The target is a Halobacterial output domain-containing protein from Natronococcus: MTETSLPDRNEPPGSTSESELTTEIVYAVARVSDTDPTALPPLYDVIDTDALNALVGCSRSTLDSITFRYYGYTVTVTADGDVTVASTT

The starting design is an antibody Fv: VH: EVQLVESGAEVKKPGSSVKVSCKASGYTFTSGRIHWVRQAPGQGLEWMGGIVPEYEFPYYAQKFQGRVTITADESTSTAYMELSSLRSEDTAVYYCARSKYGRRAKLDVWGQGTTVTVSS VL: QSALTQPASVSGSLGQSVTISCTGTSSDVGLLAGVSWYQQHPGKAPNLMIYETNRASGVSNRFSGSKSGNTASLTISGLQAEDEADYYCSSRARLYHIVFGGGTKLTVL

Computed backbone of the complex, before any changes:
């Protein structure tokens, strides 16, 4: 009964919160802020990480970049998967 | 001129470790990623892992998880790959390669390769 | 453990065209992501020829790349002796991971 019959849960394993992109963003902000990564608020609290991974990972996308705020920093993720972190000051 | 220059050939015994260096020049080291690709004699290319140098964020192929350690030193523009618990099947040429902006599988600059021989 | 299938060898005569295929074996959306083609001569490092459908800097326009469904193709027109080499395709697996095809030996007759 645990077969793949749940349409609204039909996401591939590993495309969610464990993604390397999500982890890189947390580590990037941690490095810039000189904070332990485990002390940062979860990235999920500020952006839908499944949506982020789907948009950045899509080879047909014409997306240039996604920009959002996380832990007082401006995070930009390009369509090529580059992560930039800038202070807002 | 963009270049990746690797350390010299190594001869190692089974059970030991090897650490290969990859010195980058001609570009801003933190503007790209460094990947490690190996090729056993007469065999194809095998991706091992890579690193985002600015954040020292490494990522590994599942096959090598736990045996490979990839690091980078921004101050010297050098990446390193260390492979532990060497076996004879680890005999290969080890390449470093760059992808600019982390672009998906675009390895546009390659090192010359480092031959690692593992023999008893 | 390649998720990309290439023919082991192809051949063509001087001046003719050959096509090397690269087919994904995973059940993704039928599209390969970040497909690249590399040429490798014996004893040398691989050299990027094509990324998606774009030629790398300095690569002859005799080399072209295309993609349809889950198959990418490298076409080499006007074959020359120096085109004799091994050719590898690659694709992104996840955002950061790379997978290579098994390689194709091109023989120029």
């Amino acid at each position: 009964m645990t077969e793949t019959s749940l349409p609204d849960r039909n996401e591939p394993p590993g495309s969610t919160s464990e993604s390397e992109l999500t982890t890189e963003i947390v580590y990037a902000v941690a490095r810039v802020s000189d904070t332990d990564p485990t002390a940062l608020p979860p990235l999920y609290d500020v952006i839908d990480t499944d949506a982020l991974n789907a948009l950045v990972g899509c080879s047909r996308s014409t997306l240039d970049s996604i920009t959002f705020r996380y832990y007082g920093y401006t995070v930009t993720v390009t369509a090529d998967g580059d992560v930039t972190v800038a202070s807002t000051t | 001129e963009v270049q990746l220059v690797e350390s010299g050939a190594e001869v190692k015994k089974p059970g030991s470790s090897v650490k290969v260096s990859c010195k980058a020049s001609g570009y801003t080291f933190t503007s790209g990623r460094i990947h490690w690709v190996r090729q056993a004699p007469g065999q194809g290319l095998e991706w091992m892992g890579g690193i985002v140098p600015e954040y020292e964020f490494p990522y590994y192929a599942q096959k090598f998880q736990g045996r490979v350690t990839i690091t980078a030193d921004e101050s010297t523009s050098t990446a390193y790959m260390e492979l532990s618990s060497l076996r004879s099947e680890d005999t290969a040429v080890y390449y470093c390669a760059r992808s600019k902006y982390g672009r998906r599988a675009k390895l546009d600059v390659w090192g010359q390769g480092t031959t690692v021989t593992v023999s008893s | 453990q390649s998720a990309l299938t290439q023919p082991a060898s192809v051949s063509g005569s001087l001046g003719q065209s050959v096509t090397i295929s690269c087919t994904g074996t995973s059940s993704d959306v039928g599209l390969l992501a970040g497909v690249s083609w590399y040429q490798q001569h014996p004893g040398k490092a691989p050299n990027l020829m094509i990324y998606e459908t774009n030629r790398a800097s300095g690569v002859s326009n005799r080399f072209s790349g295309s993609k349809s469904g889950n198959t990418a193709s490298l076409t080499i027109s006007g074959l020359q002796a120096e085109d004799e080499a091994d050719y590898y395709c690659s694709s992104r697996a996840r955002l950061y991971h790379i997978v290579f095809g098994g390689g194709t030996k091109l023989t120029v007759l």

Binder residues are marked HC or LC for heavy or light chain and numbered sequentially along each chain; target residues have no prefix. All structures and binding effects here come from calculation rather than experiment.

The site spans a helix, where acidic E20 and E24 lie among L21, T23, A28 and R31, and a loop and strand running from D80 to V85. In the starting design, CDR-H2 and CDR-L3 lie against the helix and reach over to the strand, while CDR-H3 meets D80 and D82.

Step 1, HC F57K, is predicted to bind worse than the starting design. In CDR-H2, the phenylalanine rests against E20, T23 and E24. Lysine might seem a natural partner for the glutamates, but the variant cannot be placed reliably on the target. The likely reading is that this patch favors a ring lying over the carbon portions of its side chains more than a complementary charge. The starting design remains the running best.

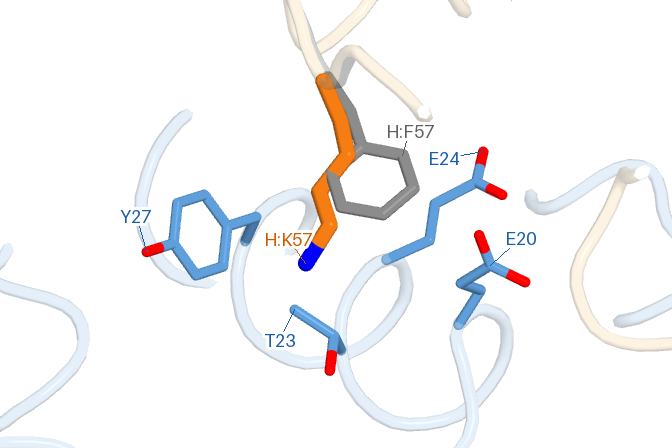
HC F57K is overlaid on the earlier pose, with the old side chain gray, the new one orange, and target residues E20, T23, E24 and Y27 blue. Dashes in these pictures mark polar contacts in a single prediction; the text follows the consensus of the predictions, so the two can differ.

Step 2, HC Y55W, is predicted to bind far more tightly. The CDR-H2 tyrosine touches A28 and V83 and hydrogen-bonds to the V83 backbone. Tryptophan keeps that bond and spreads across E24, A28, R31, V32 and V85. Its larger ring probably fills the space between helix and strand more completely while still offering a hydrogen-bond donor. Elsewhere, the HC R104 backbone gains a bond to D80, and LC R92 stops packing against G57. This variant becomes the running best.

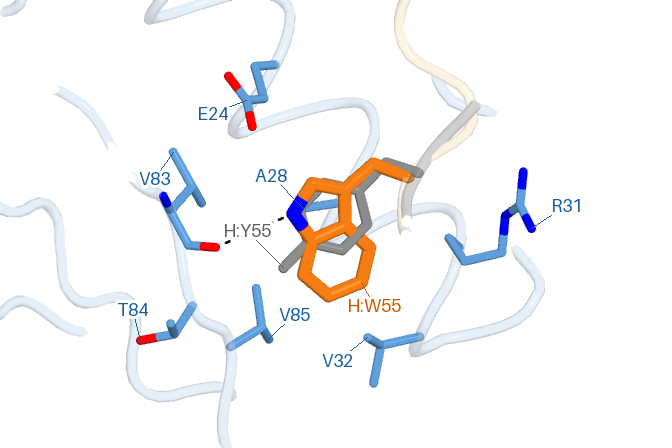
HC Y55W is shown among target residues E24, A28, R31, V32, V83 and V85.

In step 3, HC V52K + LC Y96K, predicted affinity falls sharply. HC V52 in CDR-H2 sits against E24, while LC Y96 in CDR-L3 covers E20, L21 and E24 and hydrogen-bonds to E24. The double mutant has no dependable modelled pose. Long, charged side chains may fit poorly in this closely packed area despite its acidity, though neither mutation can be blamed alone.

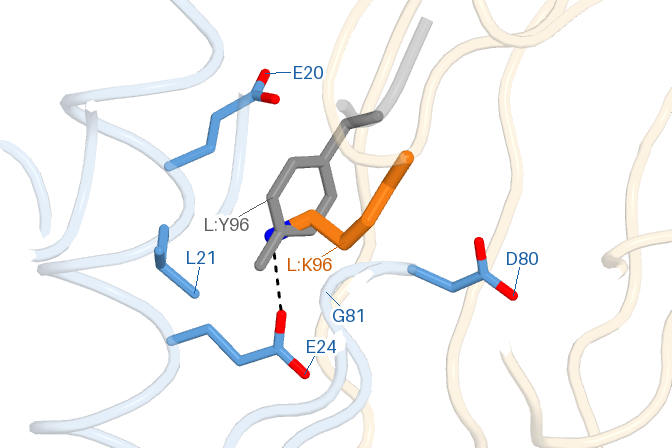
LC Y96K is shown with target residues E20, L21, E24, D80 and G81.

Step 4, HC R103N + LC G30E, is predicted to bind better. In the running best, HC R103 in CDR-H3 only grazes D80, whereas the asparagine hydrogen-bonds to it through its own backbone. In CDR-L1, the glycine has no lasting contact, and the glutamate brushes G57, C58 and S59. HC Y59 also settles against E20. A better-seated CDR-H3 is a plausible cause, but the effects are not separated, and both mutations are carried forward.

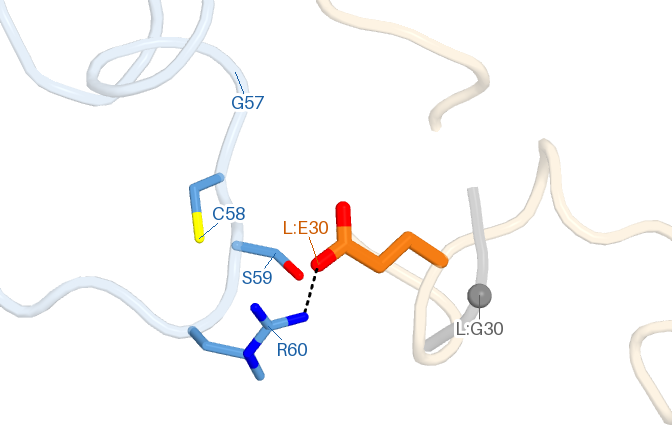
LC G30E is shown beside target residues G57, C58, S59 and R60.

Step 5, HC Y101F, leaves predicted affinity about the same. Either ring at this CDR-H3 position lies against D82, which suggests that the tyrosine hydroxyl adds little. The running best keeps tyrosine.

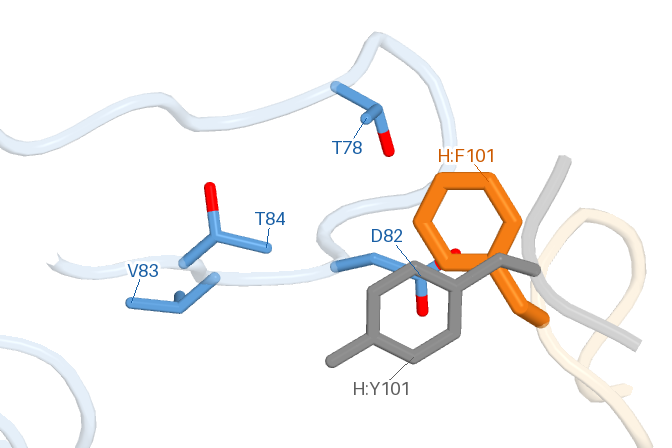
HC Y101F is shown near target residues T78, D82, V83 and T84.

With step 6, LC Y96N, the design is predicted to bind more weakly. Tyrosine's packing across E20, L21 and E24 and its hydrogen bond give way to a faint contact with E24. The binder shifts, and HC V52 also loses touch with E24. Asparagine can form hydrogen bonds, but it seems to lack the reach and surface needed here.

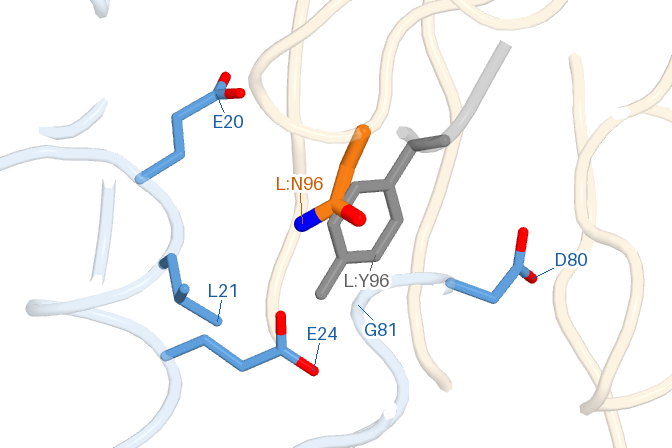
LC Y96N is shown with target residues E20, L21, E24, D80 and G81.

Step 7, HC W55Y + HC Y101R, is predicted to bind about as well as the running best. Tyrosine at HC 55 keeps E24, A28 and the V83 backbone bond and rests on V83, but gives up R31, V32 and V85. Arginine at HC 101 still lies against D82 and adds its own bond to the V83 backbone. Given tryptophan's large advantage in step 2, the arginine may be offsetting a loss, although it is not tested alone. Neither mutation is kept.

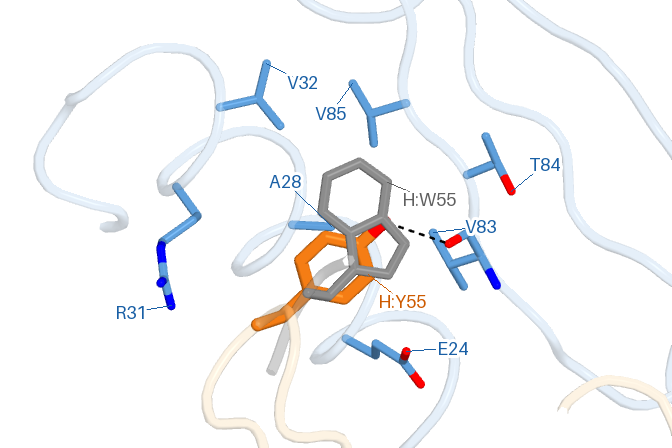
HC W55Y is shown among target residues E24, A28, R31, V32, V83 and V85.

Step 8, HC W55V, is predicted to bind far worse. Where tryptophan bridges helix and strand, valine leaves the binder without a trustworthy placement. It is much smaller and has no side-chain donor for the V83 backbone, so hydrophobicity alone appears insufficient.

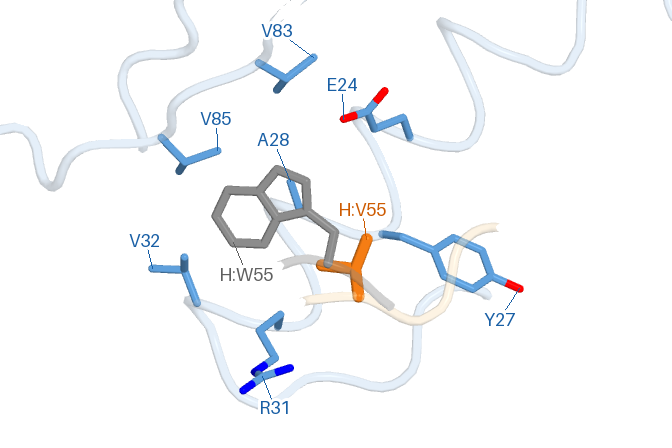
HC W55V is shown with target residues E24, Y27, A28, R31, V32, V83 and V85.

In step 9, LC Y96G, predicted affinity falls steeply. Glycine retains none of the tyrosine's contacts with E20, L21 and E24, and the binder moves. HC Y59 now bonds to and packs against E24, and HC P58 reaches R9. However, HC V52 leaves E24, HC E56 stops packing against R31, and HC R104 loses its bond to the G81 backbone. Together with step 6, this suggests that the tyrosine helps orient the whole Fv.

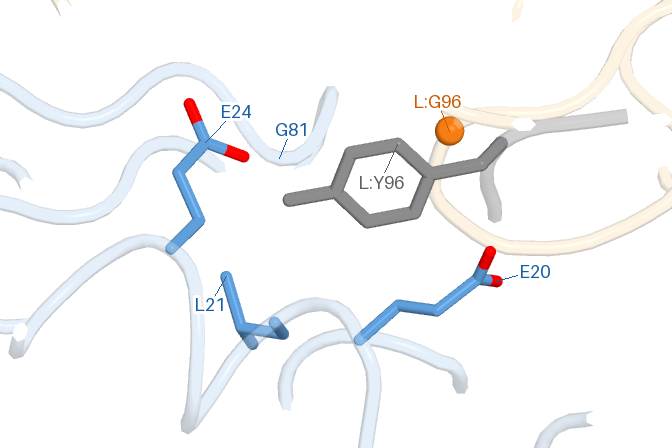
LC Y96G is shown next to target residues E20, L21, E24 and G81.

Step 10, HC E56G, makes little difference to predicted binding. The CDR-H2 glutamate lies along R31 and forms a salt bridge with it, while glycine merely skims Y27 and R31. The contacts do not explain this tolerance, though salt bridges often return little more than the cost of stripping water from their charges. The glutamate stays.

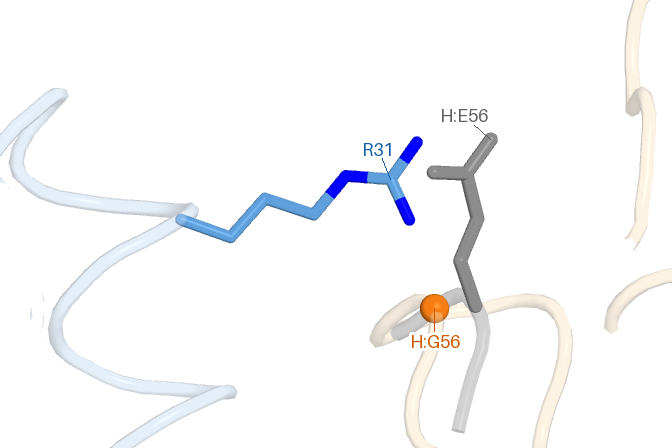
HC E56G is shown opposite target residue R31.

Step 11, LC L95V, is predicted to bind far more weakly. This CDR-L3 leucine nestles among L21, V56, D80 and G81, whereas valine reaches only V56. The pose changes, and HC V52 comes away from E24. Although the mutation looks conservative, valine is shorter and branches closer to the backbone, so it probably cannot fill the same space.

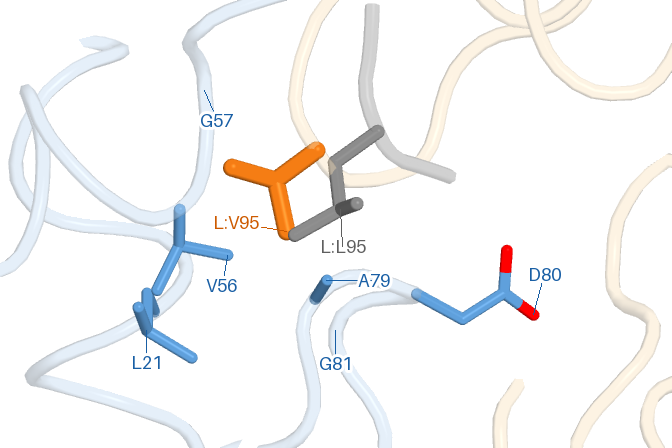
LC L95V is shown among target residues L21, V56, G57, A79, D80 and G81.

After step 12, LC E30Y, predicted affinity is essentially unchanged. Glutamate's glancing contacts with G57, C58 and S59 become a light touch on S59, and LC H97 gains packing against E20. Such different side chains faring alike suggests a permissive position at the rim of the interface. The running best retains glutamate.

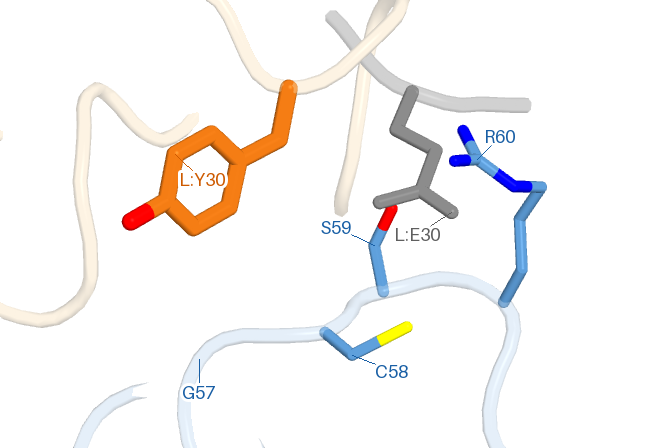
LC E30Y is shown beside target residues G57, C58, S59 and R60.

In step 13, HC V52T, predicted affinity rises. Valine simply rests against E24; threonine preserves that contact and adds a hydrogen bond. The two have nearly the same shape, so exchanging a methyl for a hydroxyl likely gives the carboxylate a partner without disturbing the fit. Nearby, the HC E56 backbone bonds to R9, and HC P58 packs against the same residue. Threonine joins the running best.

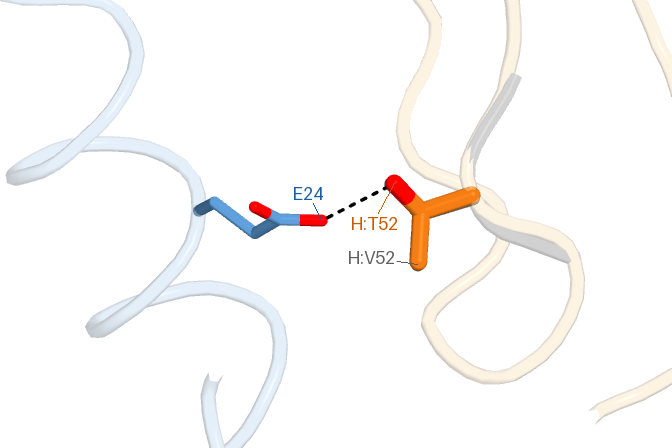
HC V52T is shown next to target residue E24.

Step 14 applies HC E56G to this new background, and predicted binding stays about level. The salt bridge and packing with R31 dwindle to a slight contact, and the R9 interactions of HC E56 and HC P58 disappear. In possible compensation, the HC P53 backbone bonds to R31 and HC W55 touches V83. As in step 10, the glutamate looks dispensable, but the mutation is not adopted.

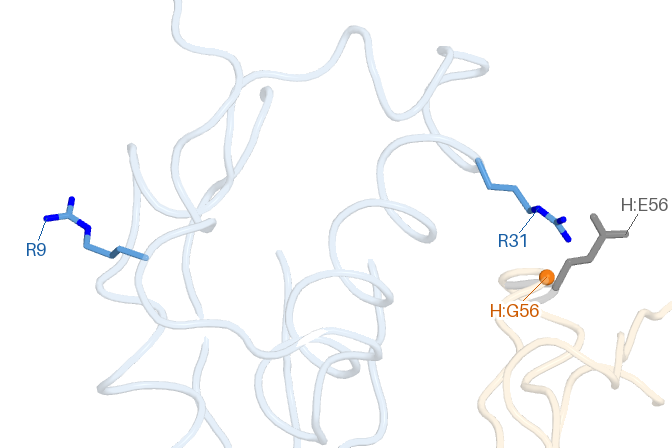
HC E56G is shown with target residues R9 and R31.

Step 15, HC F57E, is predicted to bind much worse. Glutamate still touches T23 and E24 but loses E20, and it brings negative charge to an acidic patch. HC W55 slips off V85, and HC E56 and HC P58 release R9. New contacts, including a salt bridge from HC R104 to D80, do not make up the difference. Repulsion may contribute, but lysine also fares worse in step 1, so loss of the ring is the likely common cause.

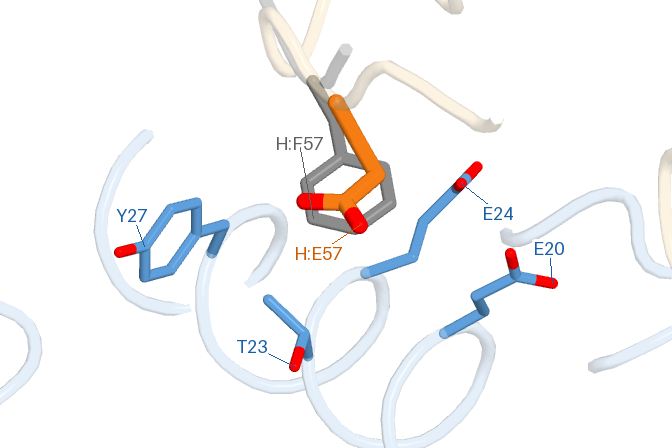
HC F57E is shown against target residues E20, T23, E24 and Y27.

With step 16, HC W55Y + LC Y96R, predicted affinity falls a long way. Tyrosine at HC 55 holds A28, R31 and the V83 backbone bond but loses E24, V32 and V85. Arginine at LC 96 leaves E20, stays on L21 and E24, forms a salt bridge with E24 and bonds to the G81 backbone. HC T52 no longer packs against E24, and the HC R104 backbone loses its bond to D80. Earlier steps make a cost at either position plausible, and their shares cannot be assigned.

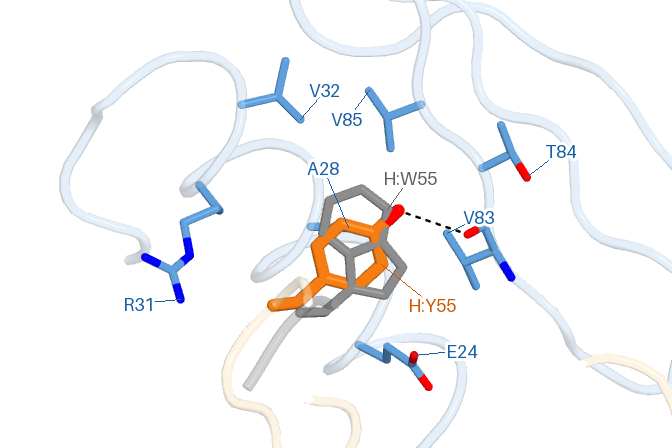
HC W55Y is shown with target residues E24, A28, R31, V32, V83 and V85.

Step 17, HC R33G + LC Y96R, is predicted to bind far more weakly. In CDR-H1, HC R33 forms a salt bridge with D82 in the running best, and glycine makes no stable contact. Arginine at LC 96 pairs with E24 and bonds to the E20 backbone but gives up L21. Although HC R104 picks up D82, it loses its G81 bond, and packing is lost between HC T52 and E24 and between HC W55 and R31. Neither mutation is isolated, but here, as in step 16, a new salt bridge to E24 does not rescue the pair.

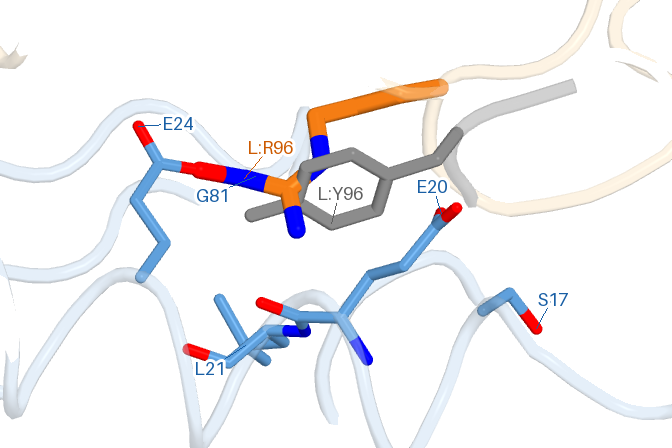
LC Y96R is shown near target residues S17, E20, L21, E24 and G81.

The best design overall is that of step 13, which carries HC V52T + HC Y55W + HC R103N + LC G30E. It is predicted to bind far better than the starting design, and its interface is modelled with confidence.

Its sequence is: VH: EVQLVESGAEVKKPGSSVKVSCKASGYTFTSGRIHWVRQAPGQGLEWMGGITPEWEFPYYAQKFQGRVTITADESTSTAYMELSSLRSEDTAVYYCARSKYGNRAKLDVWGQGTTVTVSS VL: QSALTQPASVSGSLGQSVTISCTGTSSDVELLAGVSWYQQHPGKAPNLMIYETNRASGVSNRFSGSKSGNTASLTISGLQAEDEADYYCSSRARLYHIVFGGGTKLTVL

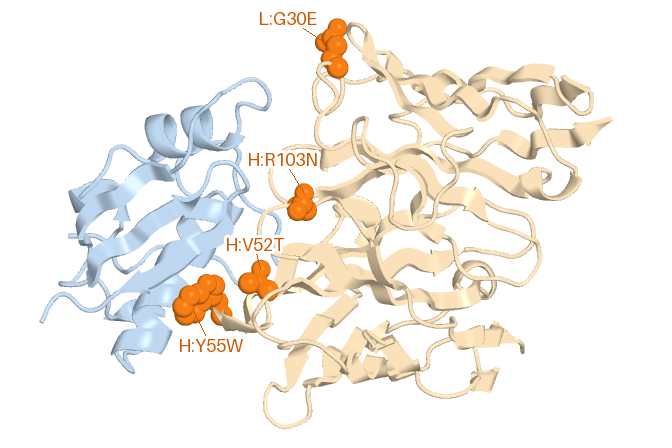
The whole final complex is shown with the target pale blue, the binder pale orange, and side chains that differ from the start as orange spheres.

For this target, the predictions favor large, well-fitted side chains in CDR-H2 and CDR-L3. They favor tryptophan at HC 55 to span helix and strand while bonding to the V83 backbone, phenylalanine at HC 57 over E20, T23 and E24, and leucine at LC 95 to reach both L21 and V56. Around E24, they prefer neutral residues that both pack and donate a hydrogen bond: tyrosine at LC 96 and threonine at HC 52. CDR-H3 holds D80 and D82 largely through backbone hydrogen bonds. Asparagine at HC 103 and arginine at HC 33 are reasonable to retain, though the evidence for each comes from paired mutations.

There is more latitude at HC 56, HC 101 and LC 30, where the single mutations tried leave predicted affinity about the same. The predictions argue against shrinking HC 55, LC 95 or LC 96, against placing either charge at HC 57, and against trading close packing for lysine or arginine simply because the surface is acidic.